The binder covered a mostly helical patch on a JAB domain-containing protein from Alphaproteobacteria. Proline, glycine, leucine and methionine made one part of this surface nonpolar, a glutamine and several arginines continued along the helix, and a nearby loop presented a histidine.

Target sequence: MIIRISSGVFESLQTEAQKAHPHECCGLVTGKPGLIEAVVPARNVSPHPATSFEIDPGTLMRTQRDVRAEQRHVIGHYHSHPNGSAEPSPRDAARAVHNGQLWLILADGAVTGWEVVGQREADDPRDDGCVHGRFLPVQLLSA

Starting minibinder, 81 residues: MLEEADVVAALIYKDEADDQVYALVLLRNGRIEEYLIRDPEARRAALELFPDDYDIDSPAGRARFMEFMRRYPGFEPVRVQ

Co-folded model of the target and the binder:
């Protein structure tokens, strides 16, 4: 999968991660198919925000409503890993329930992208960089 | 069928582009379901019970939404996200 990112989105994501440190930041990315146009920051409502995230439901719901009116989409969500790990964690894999979703991870000044796939069997022969049997790497390109 | 224990938040709104009333429902598993409220009585009730300042993620707001759904069963899903 290749996803293009409009000007300024990478910088906005880095700013959100820095502002929240040492807590995880989280939020949504919106735009059109294959193109991230905007960042919608959300409050992290997790009871353990240093090591987990939970997107504020109000922000999630209002964003979903608003993009519909503009023929735009929630393309995915993002969260940061203050520990510096650029890969989805086992906890992320346990929470990934919507195949085809885009997850962005912010760590150590970098942004990585991951597509949620159906849980792979242990003997799946594909060597395509899948993590925890749930996440395929996504190529992120500046638009 | 929606179960109250599965609902995290709900939002009722009128889309100005098509003048239709929709319910968005966030579930505990992270899914968002969308329903079109076609029935004229349900539409009227939804707009009266859930004004623009309605609290969509509170226990009281969730309870009011579930009472509304029980009173007006049979909403048709139009999108699942």
């Amino acid at each position: 999968m290749i996803i293009r990112i409009s000007s300024g989105v990478f910088e906005s994501l880095q700013t959100e991660a820095q502002k929240a440190h040492p807590h995880e930041c989280c939020g949504l990315v919106t735009g059109k198919p294959g193109l991230i146009e905007a960042v919608v920051p959300a409050r992290n409502v997790s009871p353990h925000p240093a090591t987990s995230f939970e997107i504020d439901p109000g922000t999630l719901m209002r964003t979903q409503r608003d993009v519909r009116a503009e023929q735009r989409h929630v393309i995915g969500h993002y969260h940061s890993h203050p520990n510096g790990s650029a890969e989805p964690s086992p906890r992320d894999a346990a929470r990934a329930v919507h195949n085809g979703q885009l997850w962005l991870i912010l760590a150590d000044g970098a942004v990585t992208g991951w597509e949620v796939v159906g849980q792979r069997e242990a003997d799946d022969p594909r060597d395509d960089g899948c993590v925890h049997g749930r996440f395929l790497p996504v190529q992120l390109l500046s638009a | 069928m929606l179960e109250e224990a599965d609902v995290v938040a709900a939002l009722i709104y009128k889309d100005e582009a098509d003048d239709q009333v929709y319910a968005l429902v966030l579930l505990r598993n992270g899914r968002i379901e969308e329903y079109l409220i076609r029935d004229p009585e349900a539409r009227r009730a939804a707009l009266e019970l859930f004004p623009d300042d309605y609290d969509i993620d509170s226990p009281a707001g969730r309870a009011r939404f579930m009472e509304f759904m029980r009173r007006y069963p049979g909403f048709e899903p139009v999108r699942v996200q």

At the start, the binder's strands laid Val8, Leu11, Leu26 and Ile32 over the patch formed by the target's Pro57, Leu60 and Met61, while binder residues Tyr13, Asp15, Tyr22 and Glu34 gathered around the target's Arg68. All structures and outcomes here came from computation, and none was checked by experiment. Each mutant was made from, and compared with, the best design up to that point, called the parent. Substitutions were always in the binder.

The first mutant had methionine in place of Leu26, a second-strand residue that rested on the target's Pro57, Leu60 and Met61. It came out behind in the prediction, and leucine stayed. Methionine still reached Pro57 and Met61 but missed Leu60, and the binder's Tyr22 lost its hold on the target's Arg68. Branched leucine probably filled this nonpolar patch better than a slender, flexible chain.

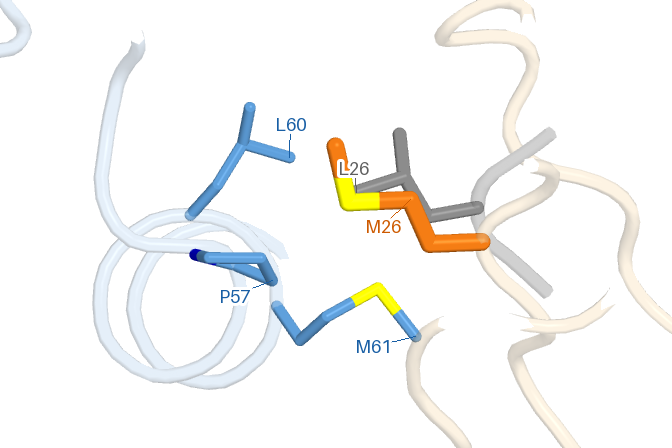
Methionine (orange) in place of the binder's Leu26 (gray), with the target's Pro57, Leu60 and Met61 in blue. Each close-up shows one of several predicted models, with close polar atoms joined by dashes; only those that persist from model to model count as bonds in the text.

Phenylalanine in place of Arg31 was paired with glutamate in place of Arg64. Arg31, on the third strand, had leaned on the target's His98, while Arg64, in the binder's second helix, had no lasting contact with the target. The calculation strongly disfavored the pair, and it was dropped. The mutant could not be placed reliably on the target, so there were no contacts to interpret, and neither substitution could be blamed alone.

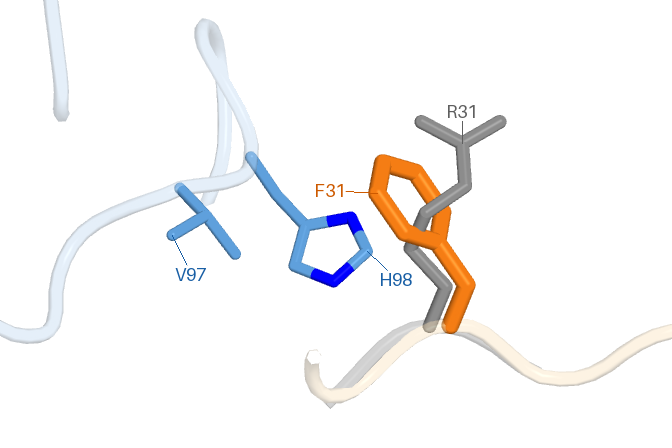
Phenylalanine in place of Arg31, with the target's Val97 and His98.

On the same strand, tyrosine went in place of Glu34, which had formed a salt bridge with the target's Arg68. This mutant was far inferior by the score, and the parent stood. Its position on the target was uncertain. A plausible reading was that Arg68 needed a negative partner here, which a bulky neutral ring could not supply.

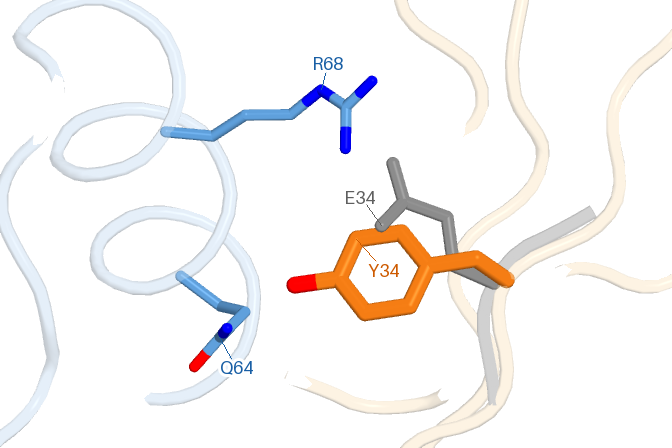
Tyrosine in place of Glu34, with the mutant overlaid on the parent's pose beside the target's Gln64 and Arg68.

Valine in place of Ile56 shortened a loop side chain that lay against the target's Gly58 and Met61. The prediction put the two designs about level, so isoleucine was retained. Valine only grazed the target's Gly58 and Arg62, which suggested that close packing from this position contributed little.

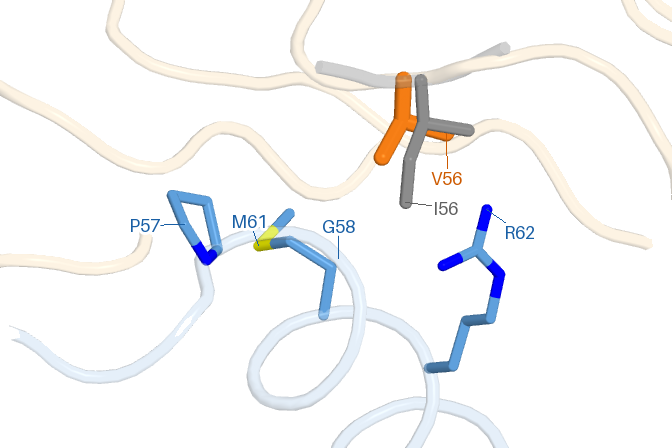
Valine in place of Ile56, near the target's Pro57, Gly58, Met61 and Arg62.

At the end of the fourth strand, arginine was put in place of Gln81, which had just brushed the target's Gln64 and His98. The calculation disfavored it, and it was not kept. The new arginine sat near the target's Arg68, and the binder's Ile56 came away from the target's Gly58 and Met61. Repulsion between the positive charges was a likely cause.

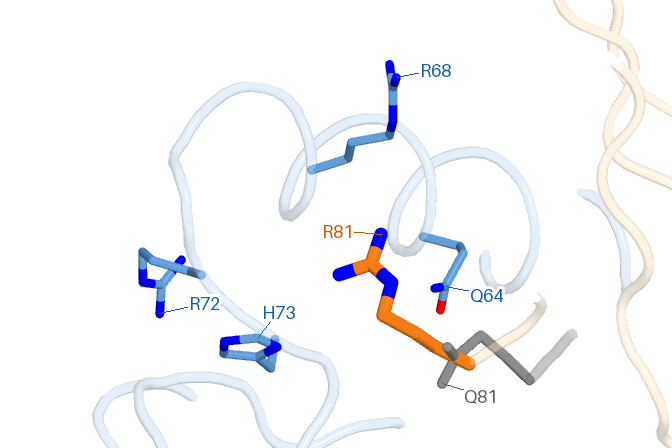
Arginine in place of Gln81, with the target's Gln64, Arg68, Arg72 and His73.

Leucine in place of Asp55 altered a loop residue that had no persistent contact with the target. The mutant came out ahead in the prediction and became the parent. Leu55 settled on the target's Gly58, where the lack of a side chain probably left room for a nonpolar group against the helix. The binder's Asp53 also gained packing and a backbone hydrogen bond with the target's Arg62. Some strand contacts shifted or disappeared, but the loop as a whole appeared better seated.

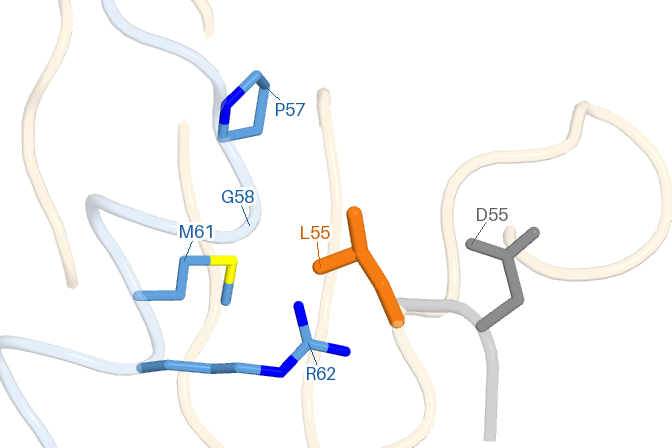
Leucine in place of Asp55, beside the target's Pro57, Gly58, Met61 and Arg62.

Tyrosine was then tried in place of Leu11, a first-strand residue in contact with the target's Met61. It fell far behind in the prediction and was discarded. No dependable arrangement of the complex emerged. The larger ring and its hydroxyl may not have fitted where the sheet met the target's helix.

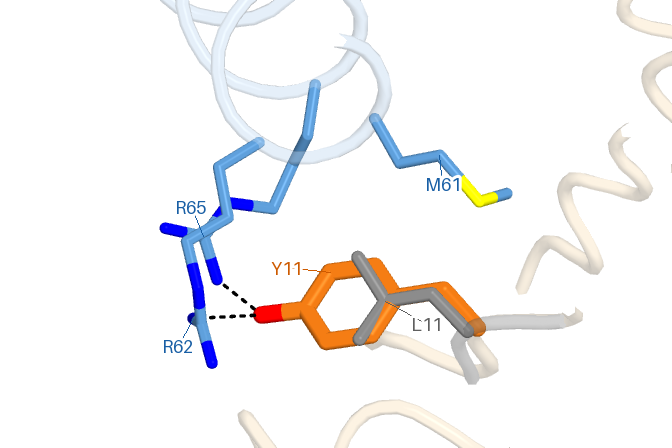
Tyrosine in place of Leu11, with the target's Met61, Arg62 and Arg65.

Another mutant combined serine in place of Ala10 with aspartate in place of Leu55. Ala10, on the first strand, had skimmed the target's Met61, and Leu55 had covered its Gly58. By the score the mutant was inferior, so the parent remained. Serine touched Met61 as lightly as alanine had, but Asp55 made no stable contact, and the binder's Asp53 lost its packing, hydrogen bond and salt bridge with the target's Arg62. This largely undid the earlier loop changes and pointed to position 55, although a cost from serine could not be excluded.

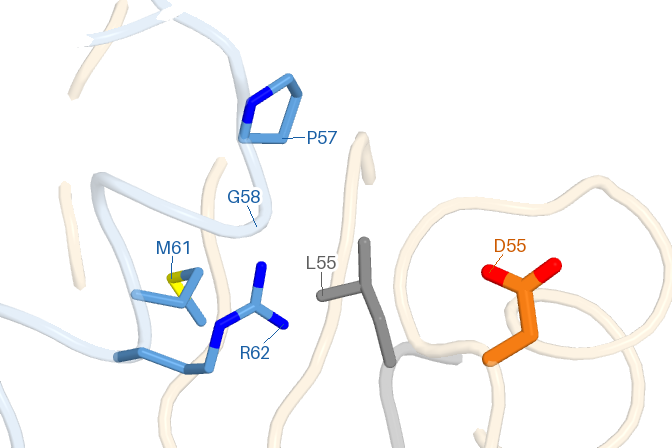
Aspartate in place of Leu55, near the target's Pro57, Gly58, Met61 and Arg62.

Leucine went in place of Gln81, which in this parent lay against the target's Gln64 and hydrogen-bonded to it. The calculation favored the substitution, and it was carried forward alongside Leu55. Leucine kept the packing on Gln64 without the hydrogen bond, so the contacts did not readily explain the gain. An exposed hydrogen bond competes with water and may have been worth less than nonpolar cover, which also avoided the charge that arginine had brought here.

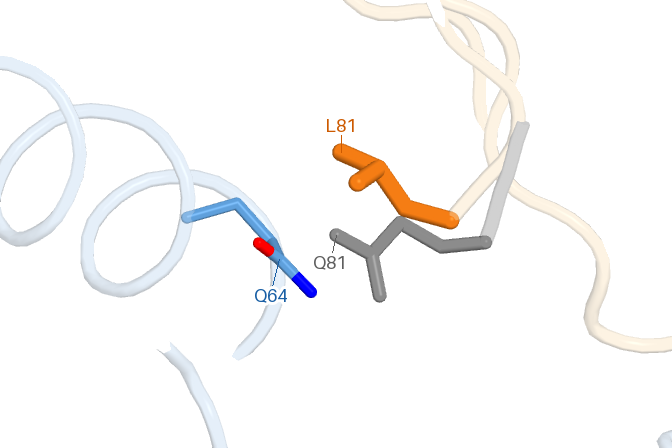
Leucine in place of Gln81, next to the target's Gln64.

Two loop positions changed together, with threonine in place of both Asn29 and Asp53. Asn29 had made glancing contact with the target's Val97 and His98. Asp53 had formed salt bridges with the target's Arg62 and Arg65, besides its packing and backbone hydrogen bond with Arg62. The mutant came out behind in the prediction and was set aside. Thr29 only brushed Val97, and Thr53 only brushed Arg65. Lost charge pairing seemed the likelier cause, though the substitutions were not separated.

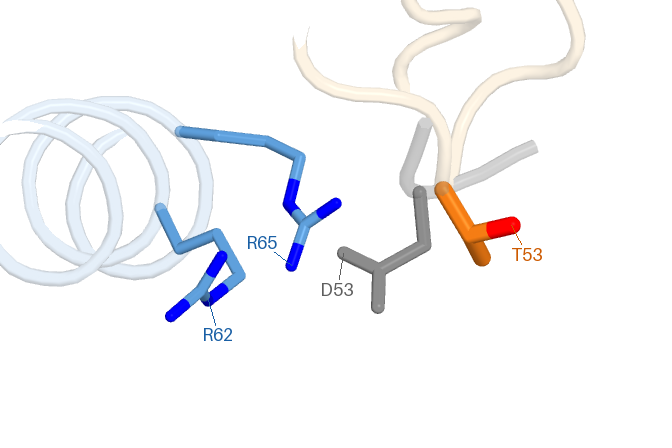
Threonine in place of Asp53, with the target's Arg62 and Arg65.

Lysine in place of Leu26 changed the residue spanning the target's Pro57, Leu60 and Met61. This proved inferior by the score, and leucine was kept. Lysine reached Leu60 and Met61 but not Pro57. Like methionine, it was unbranched and covered only part of the patch, and its charge was probably ill suited to these nonpolar surroundings.

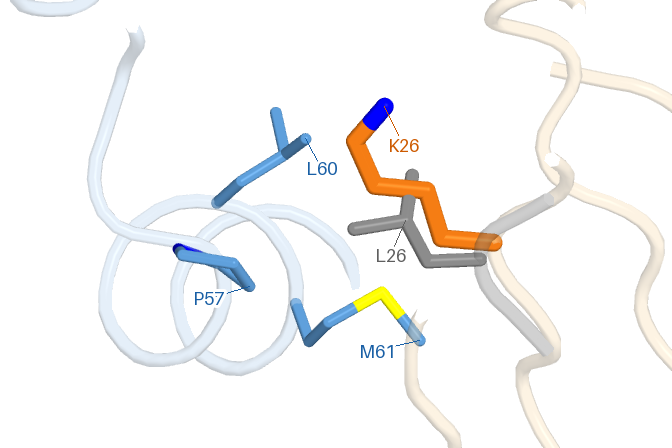
Lysine in place of Leu26, with the target's Pro57, Leu60 and Met61.

On the third strand, tryptophan was put in place of Ile32, which in this parent rested on the target's Leu60. The calculation disfavored it by a wide margin, leaving the parent unchanged. Tryptophan touched more of the target, reaching Met61 and Gln64 as well. However, the binder's Asp18, Leu24 and Leu26 lost contact with the target's Arg68, Arg65 and Pro57, respectively. The large ring seemed to have won its own contacts by displacing others.

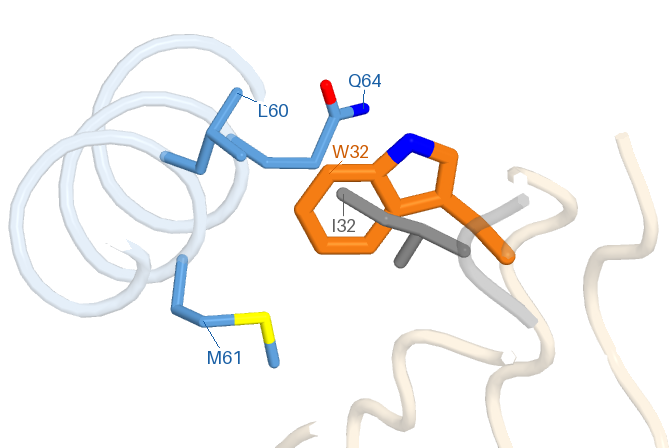
Tryptophan in place of Ile32, with the target's Leu60, Met61 and Gln64.

Lysine was introduced in place of Leu24, a second-strand residue lying against the target's Met61 and Arg65. In the prediction this mutant came out far behind, and it was dropped. Lysine met the target's Gln64 instead. The binder's Leu11 left the target's Met61 and Arg62, and the binder's Tyr13 left Arg65. A positive charge between a methionine and an arginine was probably hard to accommodate, and the binder appeared to shift in response.

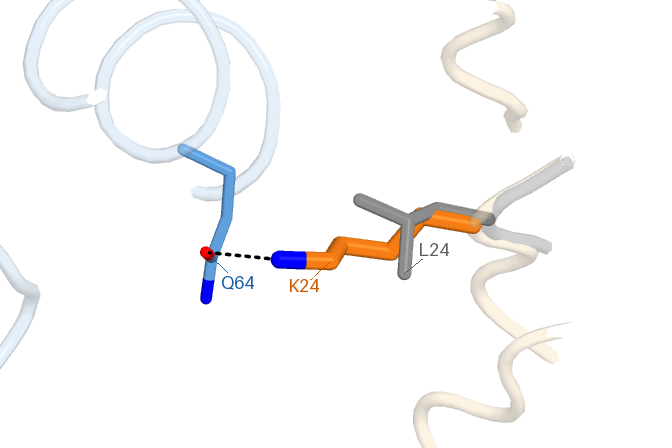
Lysine in place of Leu24 near the target's Gln64, with the parent overlaid on the mutant's pose.

Valine in place of Ile12 trimmed a first-strand residue with no regular contact with the target. The score was essentially unchanged, and isoleucine stayed. Valine did not engage the target either, consistent with a mild change outside the interface.

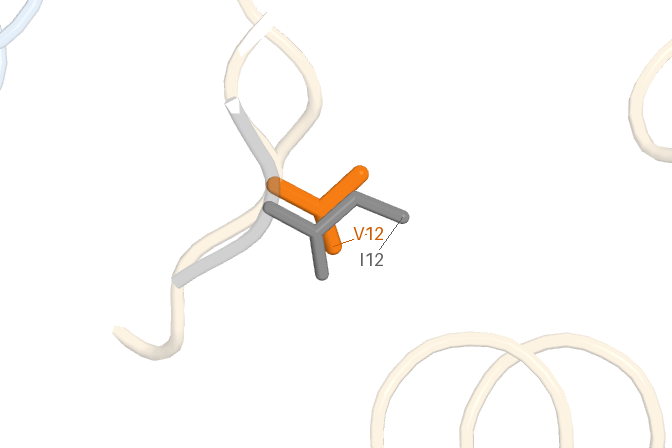
Valine in place of Ile12, with no target residue near enough to be drawn.

Alanine went in place of Arg64, the binder helix residue that had no lasting partner on the target. The calculation showed no real preference, so the parent was retained. Alanine also stayed clear of the target, and the arginine side chain appeared dispensable.

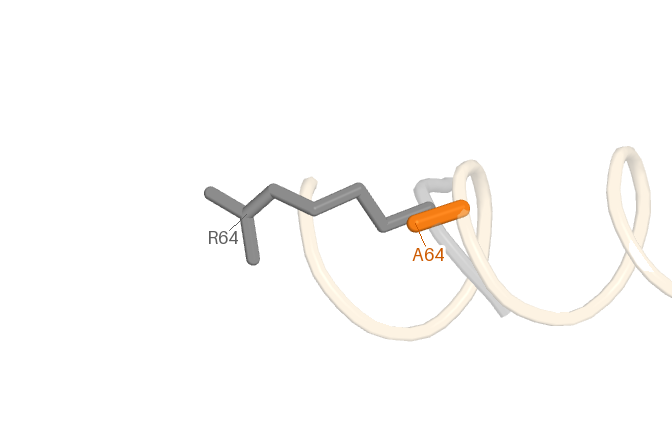
Alanine in place of Arg64, with no target residue close enough to show.

Arginine in place of Glu16 was combined with phenylalanine in place of Arg31. Glu16, in a loop, had made no sustained target contact, and Arg31 had lain against the target's His98. The mutant was superior by the score, and both substitutions passed into the new parent. Phe31 covered the target's Val97 as well as His98, a reasonable setting for an aromatic ring. Arg16 found no steady partner, but its neighbors Asp15 and Ala17 now met the target's Ala69, and the binder's Leu55 reached the target's Met61. Either substitution could have supplied the gain. Phe31 had fared very poorly alongside Glu64, which suggested that the glutamate or the different parent lay behind that earlier result.

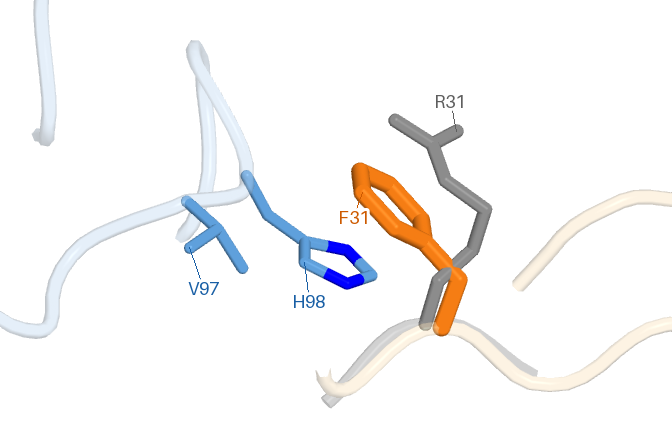
Phenylalanine in place of Arg31, beside the target's Val97 and His98.

Glutamine in place of Phe31 came with tyrosine in place of Asp53. Phe31 had covered the target's Val97 and His98, and Asp53 had paired with its Arg62 and Arg65. The calculation heavily disfavored this mutant, and neither substitution was kept. Gln31 touched only His98, Tyr53 lay on Arg65 without the salt bridges, and the binder's contacts with the target's Ala69 vanished. The cost could not be divided between the two, but it agreed with the earlier decline when Asp53 was replaced by a neutral residue.

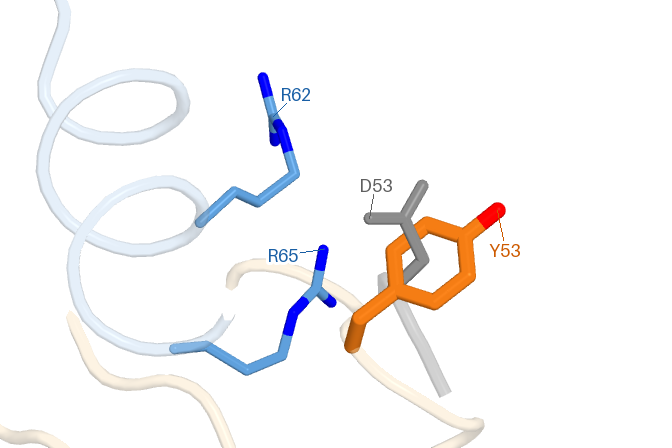
Tyrosine in place of Asp53, with the target's Arg62 and Arg65.

The best design overall carried arginine in place of Glu16, phenylalanine in place of Arg31, and leucine in place of both Asp55 and Gln81. It came out far ahead of the starting design in the prediction, and its interface was modelled with confidence.

Final sequence: MLEEADVVAALIYKDRADDQVYALVLLRNGFIEEYLIRDPEARRAALELFPDDYLIDSPAGRARFMEFMRRYPGFEPVRVL

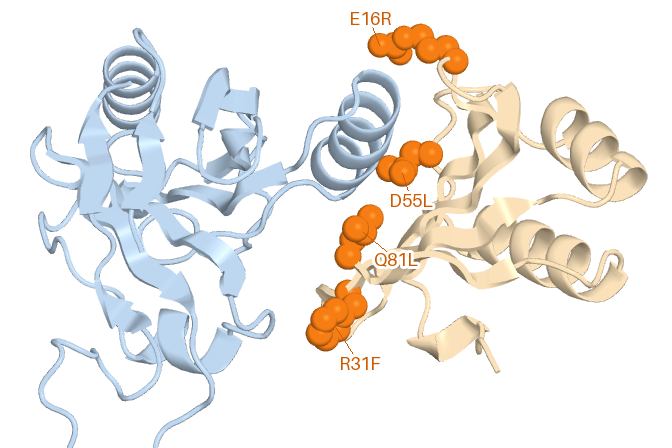
The final complex, with the target in pale blue, the binder in pale orange and the side chains that differ from the start as orange spheres.

The predictions favored a binder that met the target's Pro57, Leu60 and Met61 with medium-sized, branched nonpolar side chains, here Leu11, Leu24, Leu26 and Ile32. Around this center they favored acidic partners for the target's arginines: the binder's Asp15, Asp18 and Glu34 for Arg68, Asp53 for Arg62 and Arg65, and Asp52 for Arg65. Of these, only Glu34 and Asp53 were probed, the latter always with another substitution. The binder's Tyr13 and Tyr22 added packing against the target's Arg65 and Arg68.

At the edges, the calculation preferred nonpolar cover, with leucine at binder position 55 over the target's Gly58, leucine at 81 against its Gln64 and, less certainly, phenylalanine at 31 over its Val97 and His98. The changes to avoid, by these predictions, were large aromatic rings at binder positions 11, 32 and 34, lysine at 24 or 26, methionine at 26, a positive charge at 81 near the target's Arg68, and removal of the acids at 34 and 53.